A walk through the redesign of a minibinder against a Thermococcaceae nucleotidyltransferase domain

The target is a nucleotidyltransferase domain-containing protein from Thermococcaceae, and the sequence used may be only one domain of it. The binder is a minibinder of 80 residues. Structures were predicted, and whether each change helped, hurt or did nothing for binding was also judged by computation, not measured.

Target sequence: MQTKTWTLRIAEVIKQHYPDAKIIFFGSRIRGNYLKDSDYDIIVISKAFKGEHFTKRATEVLRTLWNAGVVGDFEVLCYTPEEFERKKKSLGIVKEALREGIVV

Starting design: MKEILEEYKENGFHVMRSKDEGFINIVPKKPDGLSIELSETEDGDYEVYLNASNEPVATLTEDKLIDALKIILKAHKLLQ

Backbone model:
């Protein structure tokens, strides 16, 4: 319950800065229903990331969340839609996100 | 590397490591403050970015990076 409330808030804040974003929440926190001091595994998909280095993208999303008072330890991966489509074909974290994630 | 990254976490930084993408982000949880971004090269060195810069400020071996991170953290603690 609290996890779903936090995901809606996190997505709201991100979409204020990245209006076209699709956000996928996944990982053990989603499966395990951890309710406090939990890390969230998040994929953010936006055209706005085109031309930005991966390290810059993640830092900007984290700062956007912190600046809005959204406190938490987030593990964030940021892709353009094209990059995400390519990653969907790979094994690993993206395949896990598609299998078990919550799209917001 | 693991020990110094844990020390950053204890001092108000979120540390995020992506093994698939080969980067590490060390980001202060406060709105101000210096972030440090690291991108692993093919040779096992690290390109260092500061405050989400577009270009790296240095490329360092792991040992020299650890020394730099210790100095940066010490400066951070003194400025608090």
């Amino acid at each position: 319950m609290q996890t779903k409330t936090w995901t809606l808030r996190i997505a709201e804040v991100i979409k204020q800065h990245y209006p076209d974003a699709k956000i996928i929440f996944f990982g053990s926190r989603i499966r395990g229903n951890y309710l406090k001091d939990s890390d969230y595994d998040i994929i953010v998909i936006s055209k706005a990331f085109k031309g930005e280095h991966f390290t810059k993208r993640a830092t900007e999303v984290l700062r956007t969340l912190w600046n809005a008072g959204v406190v938490g330890d987030f593990e964030v991966l940021c892709y353009t839609p094209e990059e995400f489509e390519r990653k969907k074909k790979s094994l690993g974290i993206v395949k896990e996100a598609l299998r078990e994630g919550i799209v917001v | 590397m693991k020990e110094i990254l844990e020390e950053y976490k204890e001092n108000g930084f979120h540390v995020m490591r992506s093994k698939d993408e080969g980067f590490i982000n060390i980001v202060p949880k406060k709105p101000d403050g210096l972030s440090i971004e690291l991108s692993e090269t093919e040779d096992g060195d690290y390109e260092v970015y500061l405050n989400a810069s577009n270009e790296p400020v240095a490329t360092l071996t792991e040992d020299k990076l650890i020394d730099a991170l210790k100095i940066i953290l010490k400066a951070h603690k003194l400025l608090q």

In its predicted pose, the starting design lay across a target helix containing Thr55, Thr59, Leu62, Arg63 and Trp66, and along a neighboring strand running from Asp73 to Tyr79. On the binder's first strand, His14 packed against Leu62, Trp66, Asp73 and Phe74 and hydrogen-bonded to Asp73 and the backbone of Phe74, while Met16 sat on Glu75 and Val76. In the loop that follows, Glu21 packed on Phe54, hydrogen-bonded to Tyr79 and formed a salt bridge with Lys87. The second strand brought Phe23, Asn25 and Val27 to the helix, and just beyond it Lys29 paired with Asp73. Glu37, on the third strand, met Thr55 and Thr59. Farther along, Tyr49, Ala52 and Asn54 covered the target around His53 and Lys56. This design was the first baseline. Each round tested substitutions on the current baseline, and a variant replaced it only by ranking better.

The first round tested Glu37Lys, on the third strand. The variant ranked far worse, so Glu37 stayed. Glutamate had packed on Thr55 and Thr59 and hydrogen-bonded to Thr59; with lysine, the model could not settle on a reliable placement. One likely reason is charge, since the substitution put a positive group near the target's Lys56.

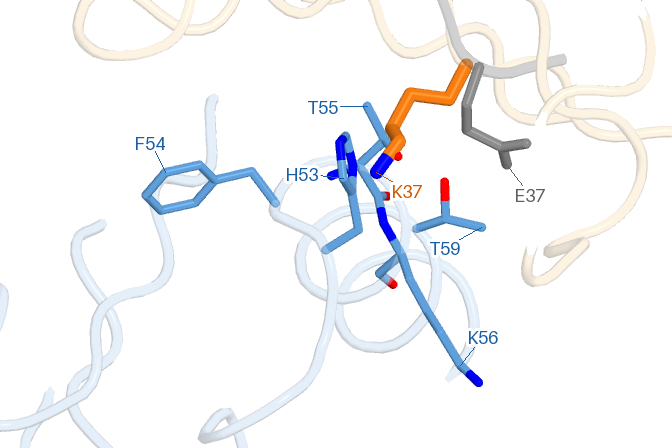
Glu37Lys laid onto the earlier design's pose, with the old side chain in gray, the new one in orange and target residues His53, Phe54, Thr55, Lys56 and Thr59 in blue. Throughout, dashed lines are the polar contacts of just the one model drawn; a bond that most other predictions lack is treated as absent in the text.

The next round paired His14Leu with Met16Val, both on the first strand. Together they ranked worse, and the baseline was kept. His14 had combined packing on Leu62, Trp66, Asp73 and Phe74 with two hydrogen bonds, and Met16 had covered Glu75 and Val76. No trustworthy pose emerged for the variant. Leucine cannot make histidine's side-chain hydrogen bonds, and valine is shorter than methionine; either loss could have mattered, and the pair does not separate them.

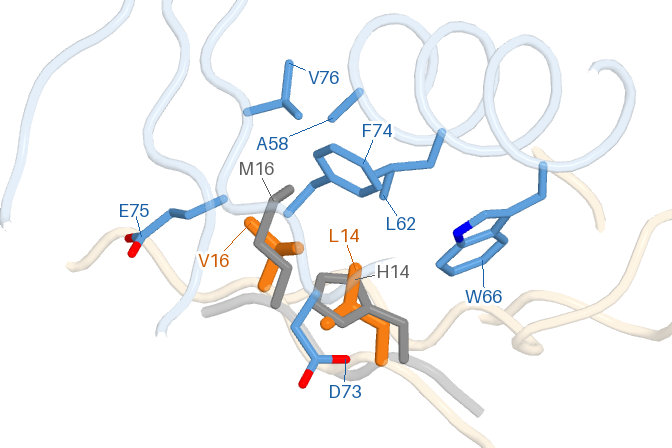
His14Leu and Met16Val, shown with target residues Ala58, Leu62, Trp66, Asp73, Phe74, Glu75 and Val76.

Glu21Phe came next, in the loop after the first strand. It ranked far below the baseline and was dropped. The glutamate had packed on Phe54, hydrogen-bonded to Tyr79 and paired with Lys87, whereas the phenylalanine variant had no dependable predicted pose. Phenylalanine could offer packing but no negative charge for Lys87, which probably explains at least part of the drop.

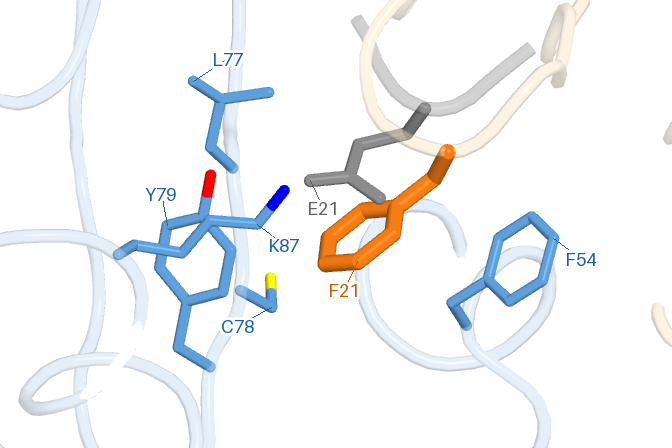
Glu21Phe, shown with target residues Phe54, Leu77, Cys78, Tyr79 and Lys87.

Leu34Phe followed, in the loop leading into the third strand. This variant ranked far better and became the new baseline, carrying Phe34 forward. Leu34 had made only slight contact with Arg63; at Phe34, the binder's backbone hydrogen-bonded to that arginine. Elsewhere, Met16 gained packing on Ala58, and the backbone of Ala52 gained a hydrogen bond to Lys56. Asn54 exchanged its hydrogen bond to Lys56 for one to the backbone of His53, and Asn51 lost its bond to Arg63. The larger aromatic side chain may have helped settle the loop, but the contacts do not show this directly.

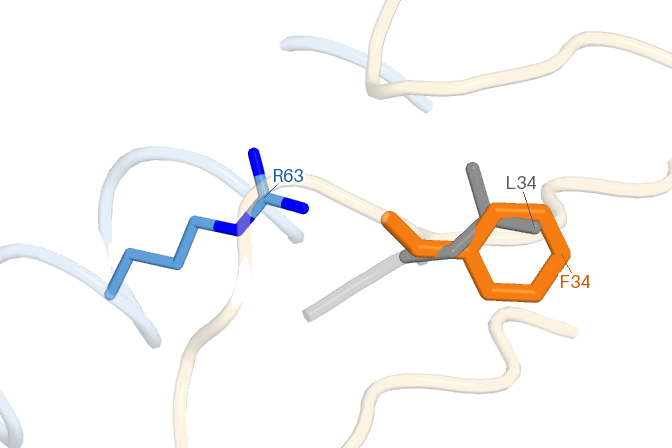
Leu34Phe, shown with target residue Arg63.

Ser53Glu and Asn54Ser were then tried together, in the loop after the fourth strand. The pair ranked far worse, leaving the baseline as it was. Ser53 had only grazed Lys56, and Glu53 only grazed Thr55. Asn54 had hydrogen-bonded to the backbone of His53 and packed on Lys56; Ser54 packed on His53 and hydrogen-bonded to it through its own backbone. His14 gained packing on Phe74, but Phe23 lost Thr55, Phe34 its bond to Arg63, and Tyr49 its bond to His53. Serine's shorter side chain may explain the lost contact with Lys56, though the two substitutions cannot be judged apart.

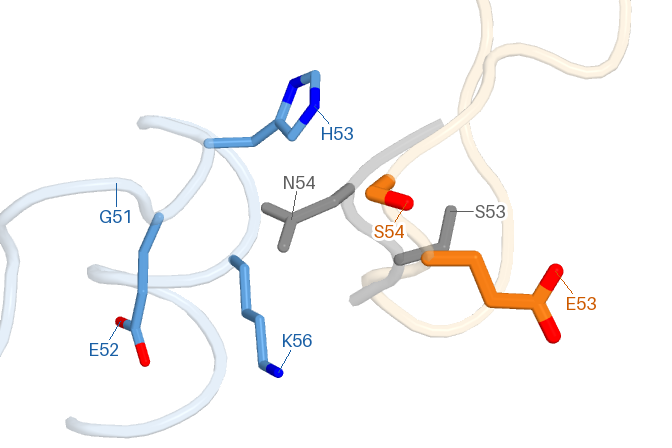
Asn54Ser and Ser53Glu, shown with target residues Gly51, Glu52, His53 and Lys56.

Arg17Tyr, on the first strand, was the next substitution. Its ranking was far lower, and Arg17 was retained. Both the arginine and the tyrosine made only slight contact with Glu75, so the local contacts do not account for the size of the drop. Other parts of the interface thinned: Met16 lost Ala58, while Ala52 and Asn54 lost their contacts with Lys56. Removing a positive charge near Glu75 may have contributed.

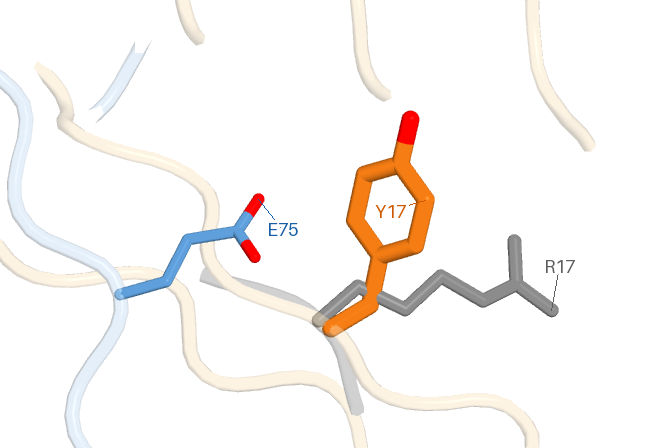
Arg17Tyr, shown with target residue Glu75.

Two loop positions changed in the following round, through Phe34Met and Asn54Glu. The variant ranked far worse, and neither substitution was kept. Met34 lost the backbone hydrogen bond to Arg63 and merely grazed that residue. Glu54 lost asparagine's bond to the backbone of His53 and touched Lys56 only lightly. Glu37 gained packing on Thr59 and Asn51 a hydrogen bond to Arg63, but Glu21 lost packing on Tyr79 and Ala52 its backbone bond to Lys56. Opposite charge alone evidently did not give Glu54 a modelled salt bridge with Lys56, though the drop cannot be assigned to either position.

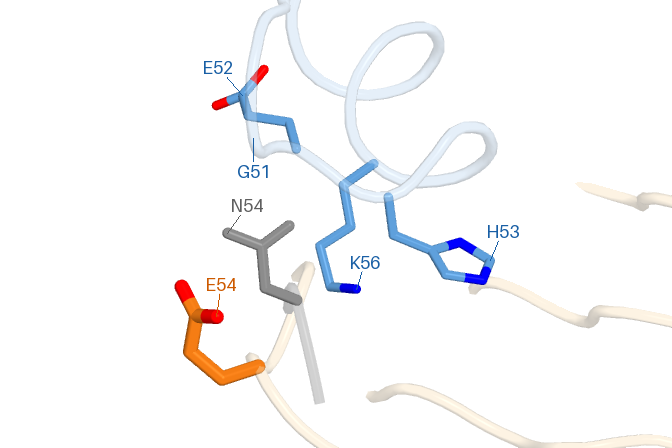
Asn54Glu, shown with target residues Gly51, Glu52, His53 and Lys56.

Phe23Tyr, on the second strand, was combined with Ala52Arg in the loop after the fourth. The baseline stood, as the pair ranked far worse. Phe23 had packed on Thr55, Ala58 and Leu77; Tyr23 packed on Phe54 and hydrogen-bonded to the backbone of Val76. Arg52 kept alanine's packing on Lys56 and Thr59 and added a salt bridge with Glu60, but lost the backbone bond to Lys56. Asn54 switched its hydrogen bond from the backbone of His53 to Lys56, and both Gly33 and Ser35 lost bonds to Arg63. Placing arginine beside the like-charged Lys56 may have offset the new salt bridge, although Tyr23 could equally have been at fault.

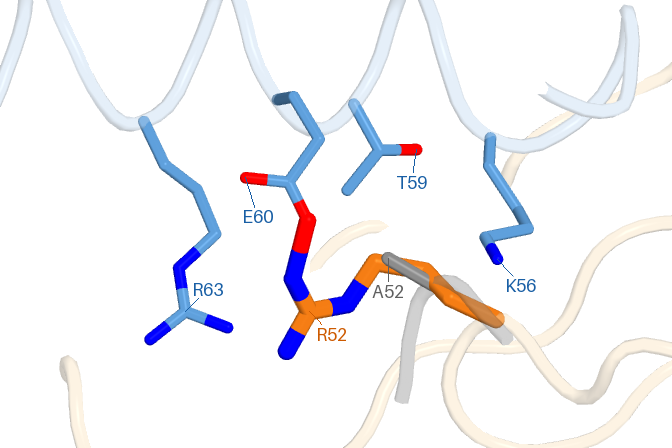
Ala52Arg, shown with target residues Lys56, Thr59, Glu60 and Arg63.

His14Arg and Phe34Pro made up the next round. They ranked far worse together, and His14 and Phe34 stayed in place. Arg14 formed a salt bridge with Asp73, packed on Trp66 and Gly72 and hydrogen-bonded to the backbone of Gly72, but gave up Leu62 and the backbone of Phe74. Pro34 had no lasting contact with the target, where Phe34 had bonded to Arg63 through its backbone. Met16 lost Ala58, Gly33 lost Arg63, and the backbone bond from Ala52 to Lys56 gave way to one from Asn54's side chain. Arginine's larger size may have displaced the histidine's packing, but proline's effect cannot be separated from it.

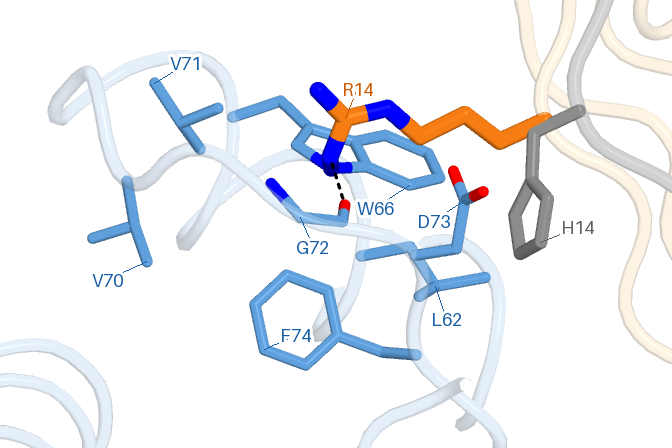
His14Arg, shown with target residues Leu62, Trp66, Val70, Val71, Gly72, Asp73 and Phe74.

Glu21 was the site again in the next round, this time as Glu21Ala. The variant ranked far worse and was set aside. In this baseline, Glu21 packed on and hydrogen-bonded to Tyr79 and paired with Lys87. With alanine, no convincing pose was predicted. Alanine is small and uncharged, so it could replace neither the hydrogen bond nor the salt bridge, a plausible cause of the loss.

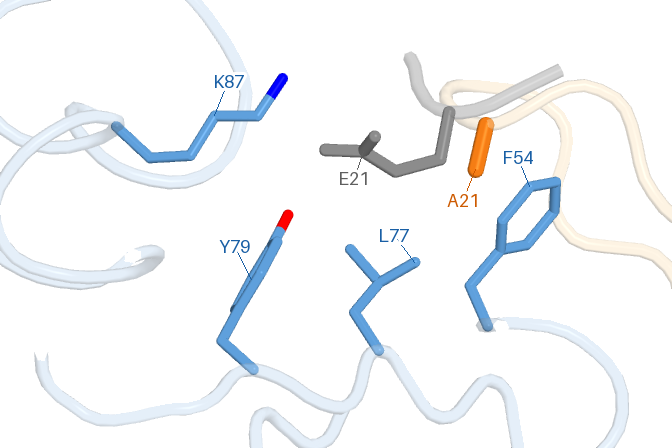
Glu21Ala, shown with target residues Phe54, Leu77, Tyr79 and Lys87.

Asn25Gln, on the second strand, was tested alongside Glu47Gln on the fourth. This combination ranked far worse, and the baseline was unchanged. Asn25 had hydrogen-bonded to Thr59 and to the backbone of Thr55; Gln25 kept the first bond, lost the second and packed on Ala58. Glu47 had just brushed His53, and Gln47 made no stable contact. Nearby, His14 lost packing on Leu62 and Asp73, and Met16 lost Ala58. Glutamine carries the same amide as asparagine on a longer side chain, and that extra length may have been hard to accommodate.

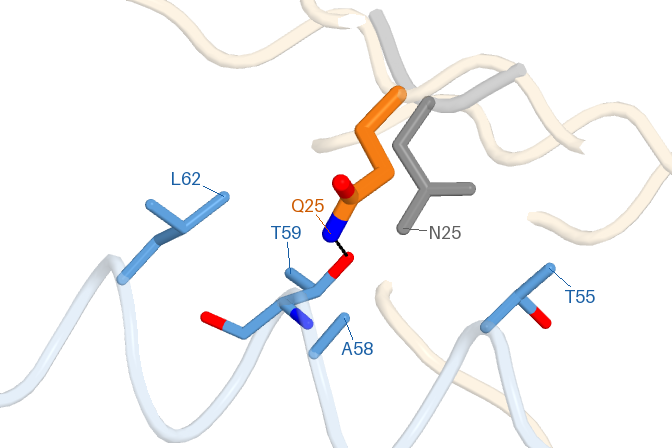
Asn25Gln, shown with target residues Thr55, Ala58, Thr59 and Leu62.

Asn25Gln appeared again, now with Glu21Leu. The result was again a far lower ranking, and both original residues remained. The baseline's Glu21 contacts with Tyr79 and Lys87 and Asn25 contacts with Thr55 and Thr59 had no reliable counterpart, because the variant's placement was uncertain. Leucine has no charge to pair with Lys87, a likely handicap, but the glutamine may have contributed too.

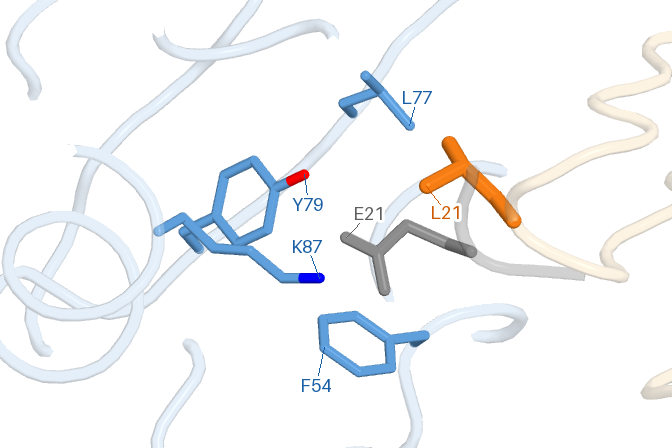
Glu21Leu laid onto the earlier design's pose, shown with target residues Phe54, Leu77, Tyr79 and Lys87.

The next round joined Glu10Lys, on the first helix, to Pro28Asp, at the end of the second strand. The pair ranked better, and both substitutions entered the baseline. Residue 10 made no steady target contact before or after. Pro28 had only skimmed Trp66, whereas Asp28 hydrogen-bonded to Arg63 through its backbone. Val27 gained packing on Arg63 and Lys30 a backbone bond to it, while Phe34 and Ser35 lost theirs. A negative charge near Arg63 may be favorable, but any contribution from Lys10 remains unknown.

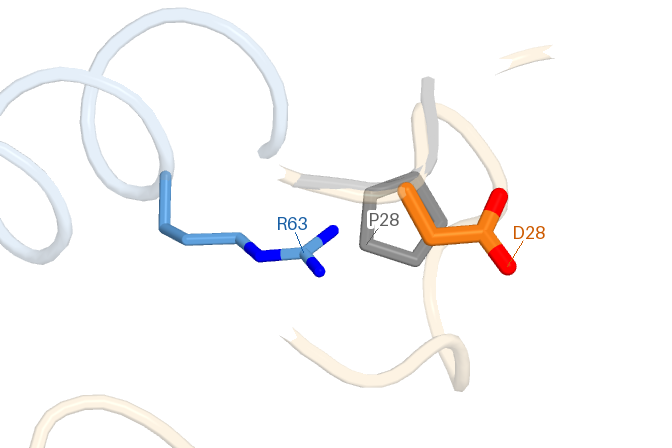
Pro28Asp, shown with target residue Arg63.

Lys29Arg, in the loop after the second strand, and Tyr49His, on the fourth, were introduced together. The variant ranked better, so Arg29 and His49 were carried forward. Arg29 retained lysine's packing on Trp66 and its salt bridge with Asp73. His49 still packed on His53 but lost tyrosine's hydrogen bond. These contacts do not explain the gain; arginine's broader charged group might suit Trp66 and Asp73 together, but that is only an inference.

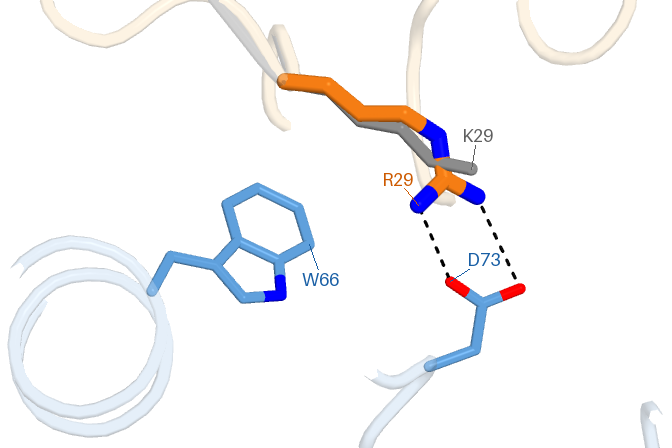
Lys29Arg, shown with target residues Trp66 and Asp73.

Ser18Val and Glu21Arg were the substitutions in the next round. The pair ranked worse, and the baseline held. Val18 packed on Leu77, which Ser18 had barely reached. Arg21 kept only the packing on Leu77, losing Phe54, Tyr79 and the salt bridge with Lys87, and Asp20 lost its hydrogen bond to the backbone of Ile93. Arginine and Lys87 carry like charges, which probably worked against the variant, though valine's share is unresolved.

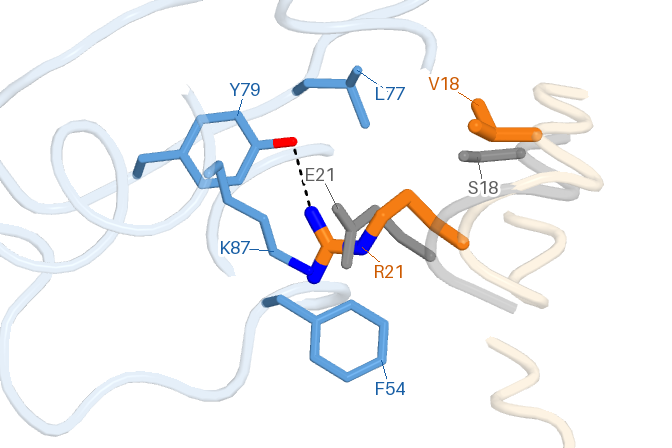
Glu21Arg and Ser18Val, shown with target residues Phe54, Leu77, Tyr79 and Lys87.

Arg29Lys was then combined with Ala52Phe. Together they ranked far worse, so Arg29 and Ala52 were kept. Lys29 still packed on Trp66 but no longer paired with Asp73. Phe52 packed on Lys56, Thr59 and Glu60 but lost alanine's backbone bond to Lys56. Asn54 gained a hydrogen bond to Lys56, while Met16 lost Phe74 and Glu37 lost Thr59. Phenylalanine's bulk may have disturbed this close-packed region, but the return to lysine could also have counted.

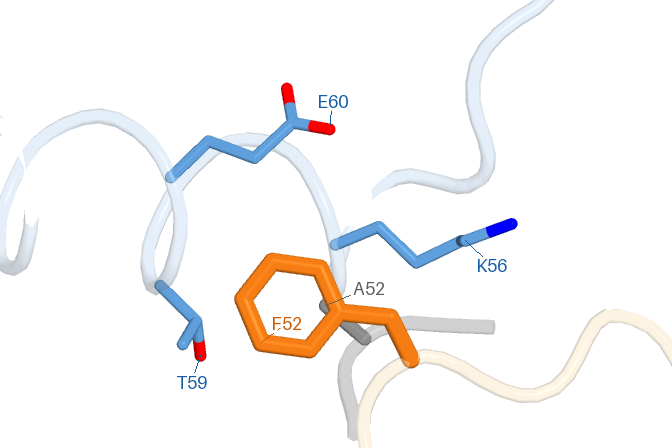
Ala52Phe, shown with target residues Lys56, Thr59 and Glu60.

Val27Tyr, on the second strand, and Leu38Tyr, on the third, were tested together. They ranked far worse and were not adopted. Tyr27 kept valine's packing on Leu62, Arg63 and Trp66 but lost Thr59. Leu38 had barely met Thr55, and Tyr38 had no steady contact. Asp20 gained a hydrogen bond to Tyr79 and a salt bridge with Lys87, yet His14 lost Trp66 and Met16 lost Ala58 and Leu62. Tyrosine is much larger than valine and may have crowded its neighbors, though Tyr38 could also have played a part.

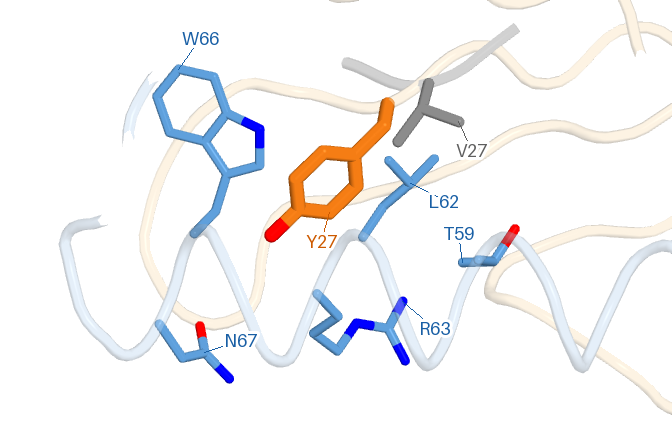
Val27Tyr, shown with target residues Thr59, Leu62, Arg63, Trp66 and Asn67.

With the rounds complete, the best design was the baseline carrying Leu34Phe, Glu10Lys, Pro28Asp, Lys29Arg and Tyr49His. It ranked far better than the starting design, with a confidently predicted interface.

Final design: MKEILEEYKKNGFHVMRSKDEGFINIVDRKPDGFSIELSETEDGDYEVHLNASNEPVATLTEDKLIDALKIILKAHKLLQ

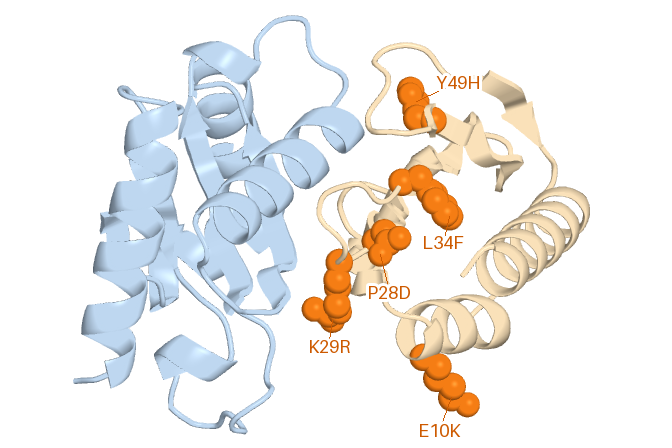
The whole final complex, with the target in pale blue, the binder in pale orange and the side chains that differ from the starting design as orange spheres.

Taken together, the predictions favor a binder that matches this target's charges while keeping its side chains well sized for the helix and strand. The clearest case is position 21, where a glutamate can serve Tyr79 and Lys87: phenylalanine and alanine each ranked far worse alone, and leucine and arginine also fell short in pairs. Glutamate is likewise favored at 37, beside Thr55 and Thr59, over lysine, and arginine at 17, near Glu75, over tyrosine. Phenylalanine at 34 was a large gain on its own, and the variants with methionine or proline there ranked far worse, though each had a second substitution.

Other lessons are more tentative because substitutions came in pairs. The predictions favor histidine at 14, which joins packing to hydrogen bonding; asparagine rather than glutamine at 25; and compact residues at 27 and 52, where valine and alanine outranked the variants with bulkier side chains. Asparagine at 54 is favored over serine or glutamate. Arginine at 29, facing Trp66 and Asp73, was present in the better-ranked variant both times it was compared with lysine, and aspartate at 28, near Arg63, came with a gain. What to avoid, on these predictions, is placing positive charge near Lys56 or Lys87, giving up the glutamate that pairs with Lys87, or adding bulk where the binder already fits closely. A new contact is not enough if established ones are lost.